# Designing a minibinder against *Thermoflexibacter ruber* acyl carrier protein

Acyl carrier proteins are small helical proteins that hold growing acyl chains during fatty acid synthesis. The target here was one from *Thermoflexibacter ruber*.

Target sequence: MEQILKEFQKVLTQNFFVKPDAVGYTKSFYEDLKLSESEFVAMIAHTENAFHIQIADNEIPKIRRVRDIVKYINQSQMQ

The site combined the target's Q14–F17 patch, where a helix runs into a loop, with a helical face from S38 to N49 and the nearby I55, D57 and I60. A 78-residue minibinder met it through helices 2 and 3.

Starting binder: RRREIRAFVRELIEERRDEIAESLGSNDELMRIRHAIFEDVLEEFGITDSGDAKAAAKIVMEEYSAAVSELEAEAALQ

A model of the two together, with the target as the first chain:
Amino acid sequence: MEQILKEFQKVLTQNFFVKPDAVGYTKSFYEDLKLSESEFVAMIAHTENAFHIQIADNEIPKIRRVRDIVKYINQSQMQ
Amino acid sequence: RRREIRAFVRELIEERRDEIAESLGSNDELMRIRHAIFEDVLEEFGITDSGDAKAAAKIVMEEYSAAVSELEAEAALQ
């Protein structure tokens, strides 16, 4: 789980204007990381590609914090 | 339609070809241009659904990455 968080931090810092220290497990994408709606959706797309996962369209509105994304990635790796 | 979106993305990249080429030394600028293209796609096609927006983002990522790689290869030959 810590390794997944590290890899996700790389996705954010390499593709968005987000500092690594700002990407904490409990941080909110909109309120803490200050992503716009379009940046948030692009972040979802980058994450799906980087980790080879799919996040169902109806689950996207439920993803609000870094831990929500880490959960989806972790579930994929536990298979 | 995805084919229409892809064609439009290619047109936007071509319009900005010189701008992208000048930005190859700056990841920040390349990211800014890519995102501007994505926002133009959302506006042009009136995309408001998150699933549709995600699909459009992936098309932009694919086409933009290919264009940047091509321009990088051209620059390396000079």
């Amino acid at each position: 789980m810590e390794q997944i968080l590290k890899e996700f931090q790389k996705v954010l810092t390499q593709n968005f204007f987000v500092k690594p220290d700002a990407v904490g497990y409990t941080k909110s994408f909109y309120e803490d990381l200050k992503l716009s709606e379009s940046e948030f959706v692009a972040m979802i797309a980058h994450t799906e590609n980087a980790f080879h996962i799919q996040i169902a369209d109806n689950e996207i509105p439920k993803i609000r914090r870094v831990r929500d994304i880490v959960k989806y990635i972790n579930q994929s790796q536990m298979q | 339609r995805r084919r229409e979106i892809r064609a439009f993305v290619r047109e936007l990249i071509e319009e900005r070809r010189d701008e992208i080429a000048e930005s190859l030394g700056s990841n920040d600028e390349l990211m800014r241009i890519r995102h501007a293209i994505f926002e133009d796609v959302l506006e042009e096609f009136g995309i408001t659904d998150s699933g549709d927006a995600k699909a459009a983002a992936k098309i932009v990522m694919e086409e933009y990455s290919a264009a940047v790689s091509e321009l990088e290869a051209e620059a390396a030959l000079q």

All structures were models, and all effects on binding were predicted from those models rather than measured. Each candidate carried edits to the binder and was compared with the reference, the best design up to that point.

## The aromatic patch and the helical face

Candidate 1 was M31A+S50A. Binder M31 in helix 2 lay against target N15, F16 and F17, while S50 in helix 3 only grazed target V41, D57 and I60. Predicted affinity was essentially unchanged, and the starting design remained the reference. A31 reached only target N15, A50 stayed peripheral, and binder N27 lost its hydrogen bond to the target's Q14 backbone. Those contacts seemed dispensable here, unless the edits offset each other.

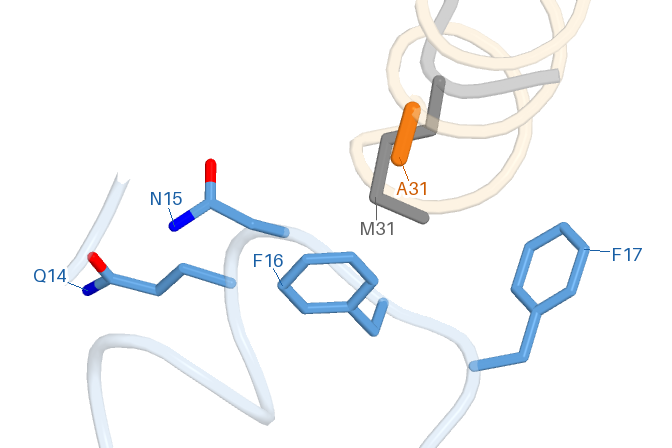
Binder edit M31A, with the old side chain in gray, the new one in orange and target Q14–F17 in blue. Only one of the repeated predictions is pictured each time, with dashes for its possible hydrogen bonds; only those that persist from model to model count as bonds in the text.

Candidate 2 carried D18A+H35M+M61I. D18 in helix 1 made no lasting contact. H35 in helix 2 hydrogen-bonded to target S38 and rested on S38 and E39, and M61 in helix 3 covered target A45, H46 and N49. The candidate outperformed the reference in silico and replaced it. A18 stayed clear of the target, M35 kept the packing without the hydrogen bond, and I61 covered just A45 and H46. Nonpolar side chains may have suited this alanine-bearing face, although no single edit could be credited.

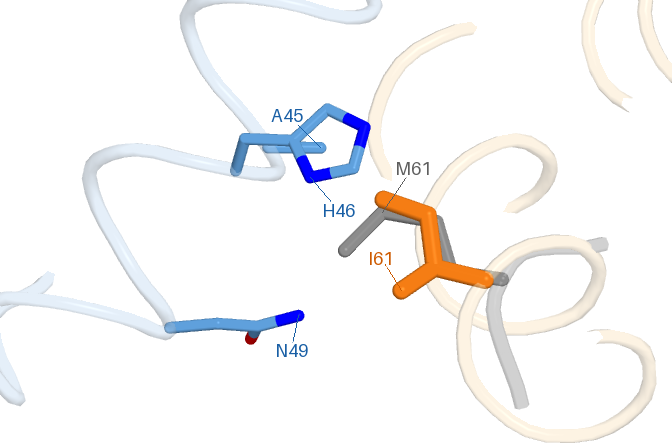
Binder edit M61I beside target A45, H46 and N49.

Candidate 3, M31A+R34K+M35G, altered helix 2. M31 covered target N15–F17, R34 hydrogen-bonded to the backbone and side chain of target N15, and M35 lay on target S38 and E39. The result was a large predicted loss. K34 bonded to target N15 and H46, but A31 merely brushed the patch and G35 fell out of contact. Binder N27 and A53 also lost their holds on target Q14 and V41. Because M31A had been tolerated in candidate 1, the other edits were likelier causes, with glycine both removing packing and probably loosening the helix.

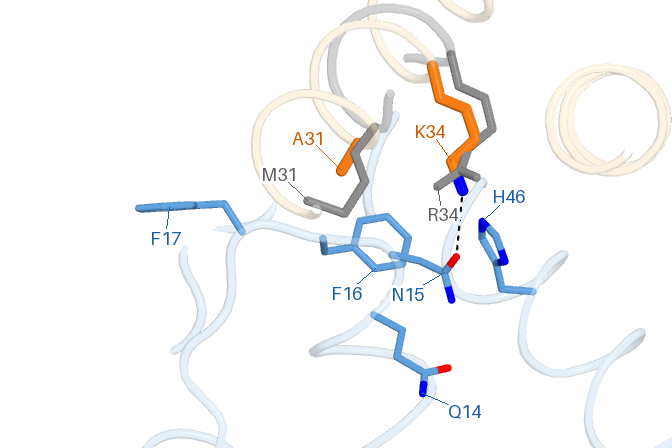
Binder edits M31A+R34K near target Q14–F17 and H46.

## The acidic edge and the rim of the site

In candidate 4 the edits were R32K+E39D+K54A. Binder R32 touched target F17, and binder E39 hydrogen-bonded to target S38. K54 in helix 3 lay along target I44, A45, E48 and I60, formed salt bridges with E48 and D57, and hydrogen-bonded to the I55 backbone. Predicted affinity fell sharply, and the binder could not be placed reliably. Alanine offers neither lysine's reach nor its charge, making K54A a plausible cause, though the shorter D39 may also have contributed.

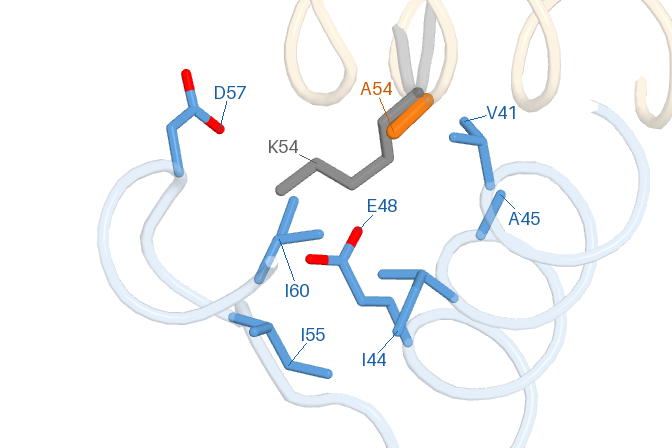
Binder edit K54A, superposed on the reference pose, with target I44, E48, I55 and D57.

Candidate 5 introduced N27Q+D28M+S50E. In helix 2, N27 bonded to the target's Q14 backbone and D28 rested on target F17, while S50 skirted target V41, D57 and I60. These edits were expected to hurt considerably. M28 still met F17, but Q27 lost the bond and E50 only skimmed target V41, I60 and P61. Binder R34 lost its bond to the target's N15 backbone, and A53 left target V41. A longer amide may have fitted poorly, and a new carboxylate near the target's acidic edge may have been unfavorable.

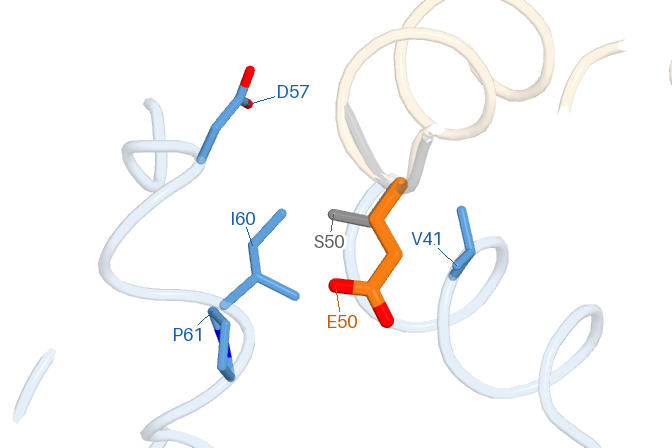
Binder edit S50E near target V41, D57, I60 and P61.

Candidate 6 combined M35Q+K54I+K58R. M35 covered target S38 and E39, K54 bridged target E48 and D57, and K58 in helix 3 lay on target A45 and E48, forming a salt bridge with the latter. Predicted affinity was lower. Q35 traded packing for a hydrogen bond to target S38, and R58 kept only the salt bridge. I54 met target V41, I44 and I60 but had none of lysine's polar interactions. Binder R34 and F38 gained packing against target H46 and V41, which apparently did not compensate.

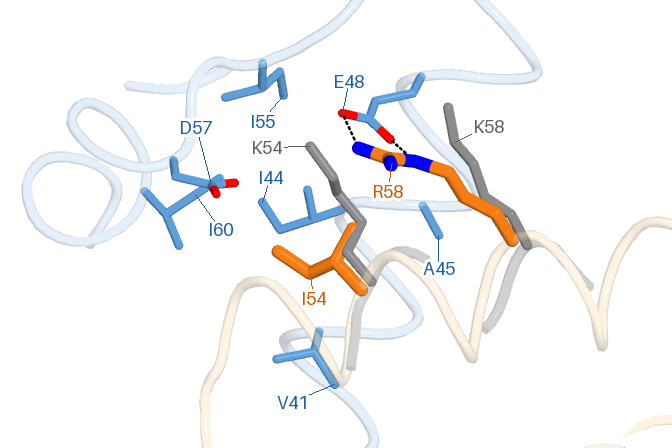
Binder edits K54I+K58R with target V41, I44, E48, D57 and I60.

M35A+K54R+I61P made up candidate 7. It replaced the methionine over target S38 and E39, the lysine between target E48 and D57, and the isoleucine over target A45 and H46. The candidate underperformed badly in silico, with no dependable binding arrangement. Proline lacks the backbone NH that a helix needs and may have distorted helix 3, so whether arginine could replace K54 remained unresolved.

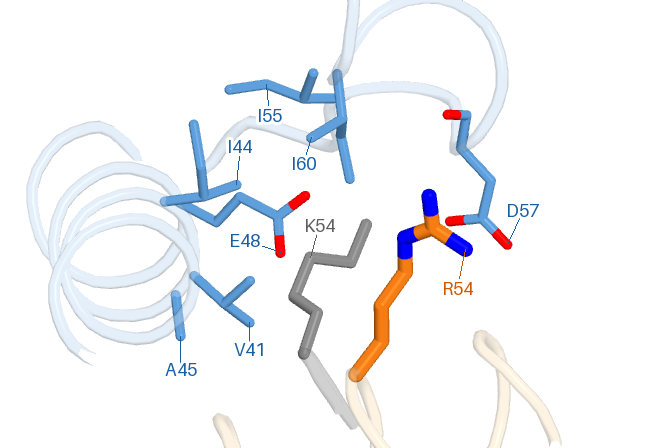
Binder edit K54R, superposed on the reference pose, with target E48, I55 and D57.

Candidate 8 was R1M+S50A. Binder R1, at the N terminus, lay away from the target, and S50 sat loosely beside target V41, D57 and I60. Predicted affinity increased, and this became the reference. M1 stayed out of contact, A50 grazed V41 and I60, and binder R34 lost its bond to the target's N15 backbone. The contacts did not explain the gain. Alanine may have steadied helix 3, although S50A had brought no net benefit alongside M31A.

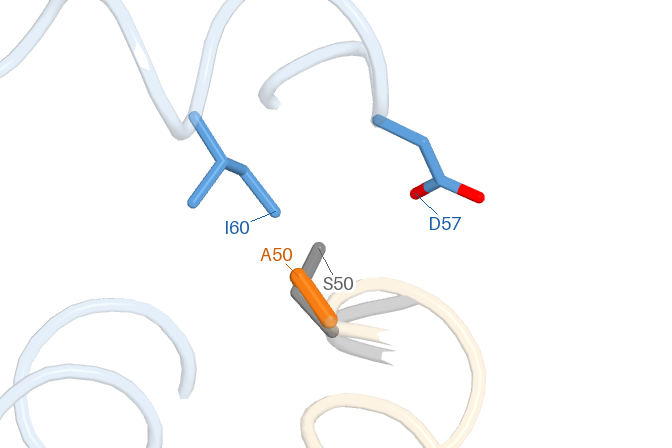
Binder edit S50A near target D57 and I60.

## The central helix and its flanks

Candidate 9 carried R34Y+G51L+I61A. R34 hydrogen-bonded to target N15, G51 in helix 3 sat near target D57, and I61 covered target A45 and H46. A steep predicted loss followed, and the modelled complex was uncertain. Tyrosine may not have reproduced arginine's bonding, leucine may have crowded the space left by glycine, and alanine offered less packing surface.

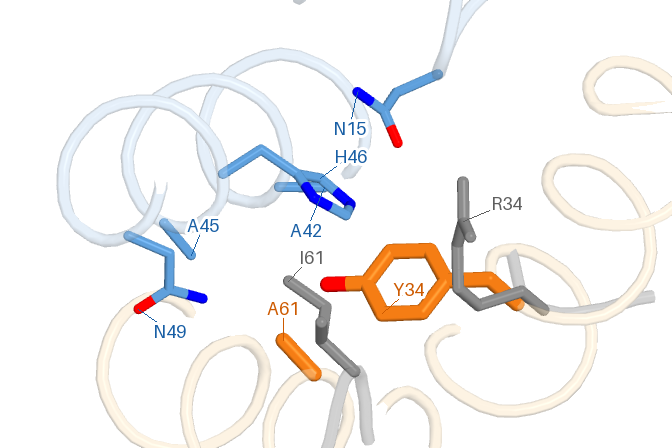
Binder edits R34Y+I61A with target N15, A42, A45 and H46.

Candidate 10 paired N27D+A57P. N27 bonded to the target's Q14 backbone, and binder A57 in helix 3 lightly contacted target A42 and A45. Predicted affinity was much lower, and no trustworthy placement emerged. An aspartate side chain normally cannot donate a hydrogen bond, but candidate 1 had tolerated losing this bond. A proline between binder K54 and K58 was therefore the likelier problem.

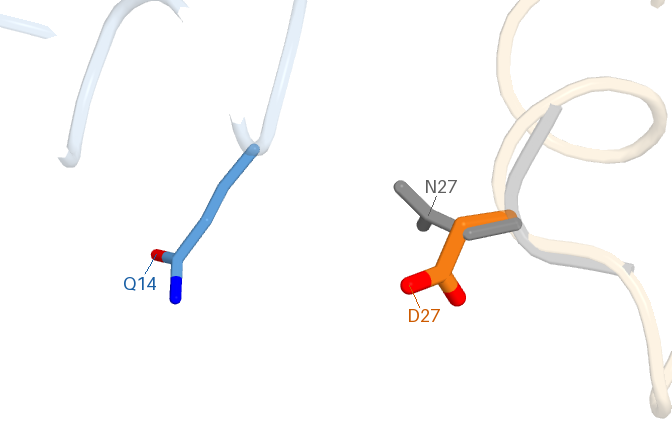
Binder edit N27D, superposed on the reference pose, beside target Q14.

Candidate 11, E39K+I61V, changed the binder glutamate bonded to target S38 and the isoleucine over target A45 and H46. The pair was expected to hurt severely, and the binder's position was unresolved. Lysine cannot accept a hydrogen bond as glutamate does, and valine shortened the nonpolar contact. Either could have mattered.

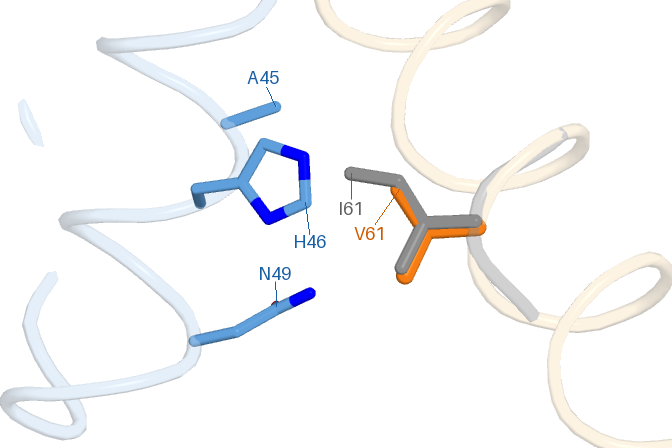
Binder edit I61V, superposed on the reference pose, with target A45, H46 and N49.

In candidate 12, D28L+F38V, the original D28 touched target F17, and F38 in helix 2 lay over target S38 and A42. Predicted affinity decreased greatly, leaving no credible model of the complex. Small target side chains leave room for a broad ring, which valine probably could not fill. D28L could not be excluded as a cause.

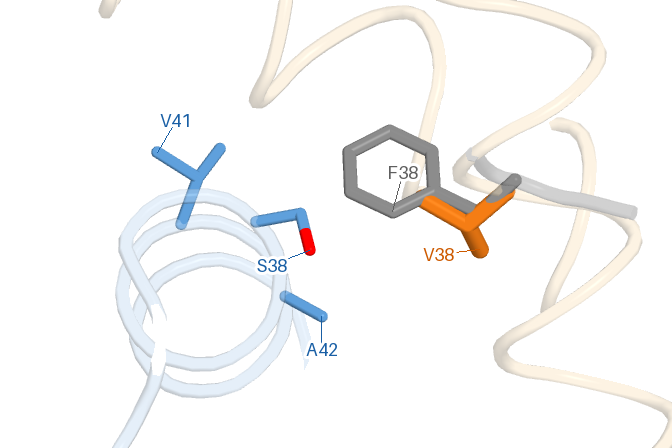
Binder edit F38V with target S38, V41 and A42.

Candidate 13 brought together M35R+F38N+K54L. In this reference M35 touched target F16 and E39, F38 covered target S38 and A42, and K54 bridged target E48 and D57. It underperformed by a wide margin in silico and could not be positioned with confidence. The edits put polar groups where nonpolar ones had packed and removed the charge facing the target's acids, probably mismatching both regions.

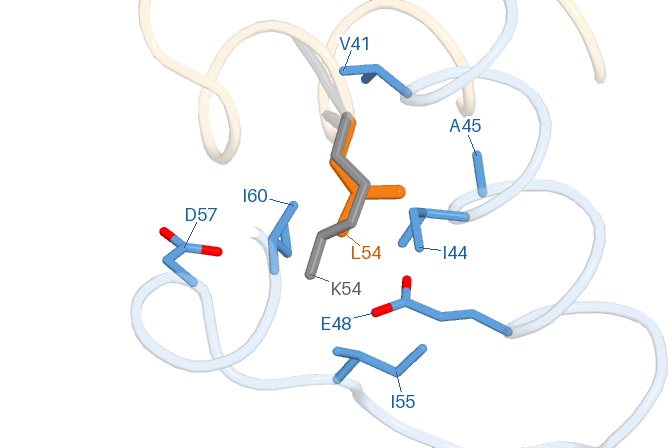
Binder edit K54L, superposed on the reference pose, with target I44, E48 and D57.

Candidate 14, F38L+K54N, again replaced the ring over target S38 and A42 and the lysine facing target E48 and D57. The predicted loss was large, and the binding arrangement was uncertain. Leucine kept nonpolar character without the flat ring, while asparagine was short and neutral. Hydrophobicity alone at 38, or polarity alone at 54, may have been insufficient.

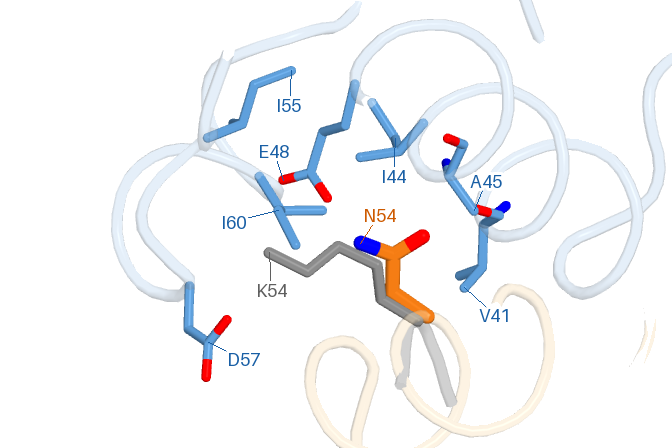
Binder edit K54N, superposed on the reference pose, with target E48, I55 and D57.

## The helix 2 face and its surroundings

Candidate 15 was M1R+M35H+I61M, a return to the starting residues at these positions. M1 was away from the interface, M35 touched target F16 and E39, and I61 covered target A45 and H46. Predicted affinity decreased. R1 stayed out of contact, H35 regained its bond to target S38, M61 again reached target N49, and binder R34 recovered its bond to the target's N15 backbone. As in candidate 2, the version with M35 and I61 was favored, suggesting that nonpolar fit mattered more than extra hydrogen bonds, although position 1 also changed here.

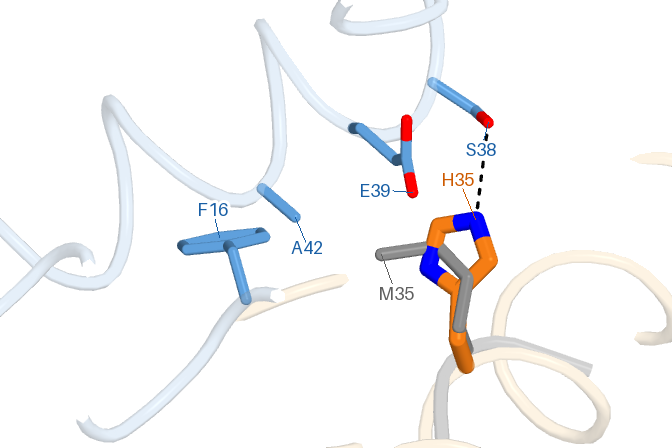
Binder edit M35H with target F16, S38, E39 and A42.

Candidate 16 carried M31V+D49E+A66K. M31 covered target N15–F17, D49 in a binder loop lay close to the like-charged target D57, and A66 in helix 3 made no lasting contact. The result was a predicted gain, and the edits were kept. V31 preserved the packing, E49 no longer sat near D57, and K66 stayed clear of the target. Binder R34 exchanged its bond to the target's N15 side chain for one to the backbone, and also bonded to and lay against target H46. Binder R32 left target F17. Reduced repulsion and the repositioned arginine were both plausible contributors.

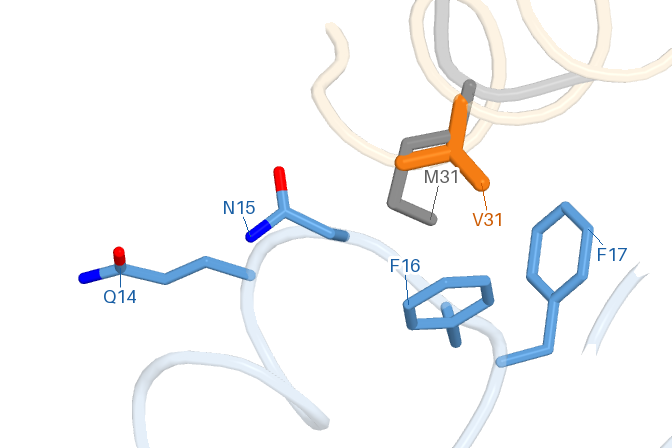
Binder edit M31V with target Q14–F17.

## What the target wants from a binder

Candidate 16 was the best design overall, carrying R1M+D18A+M31V+H35M+D49E+S50A+M61I+A66K. Its predicted affinity was far higher than that of the starting design, and its interface was modelled with confidence.

Final binder: MRREIRAFVRELIEERRAEIAESLGSNDELVRIRMAIFEDVLEEFGITEAGDAKAAAKIVIEEYSKAVSELEAEAALQ

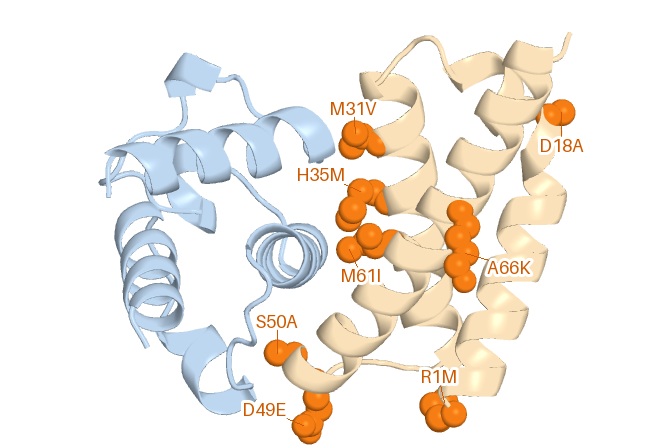
The final complex, with the target in pale blue, the binder in pale orange and the side chains that differ from the start as orange spheres.

The predictions favored nonpolar binder side chains across the middle of the site: an aromatic F38 over target S38 and A42, a flexible M35 beside it, and I61 over target A45 and H46. Binder A53 met target V41, and the compact V31 sufficed against target N15–F17.

Around this middle, they favored a long, positive K54 reaching target E48, D57 and the I55 backbone, with K58 also pairing with E48. Binder N27, R34 and E39 supplied hydrogen bonds to target Q14, to N15 and H46, and to S38, respectively.

Candidates that replaced binder F38, K54, R34 or E39 all fared worse in silico, as did those with proline in helix 3 or a tiny or polar residue at 35. Acidic side chains close to target D57 also appeared best avoided. Because edits always came in groups, these preferences remained inferences rather than isolated effects.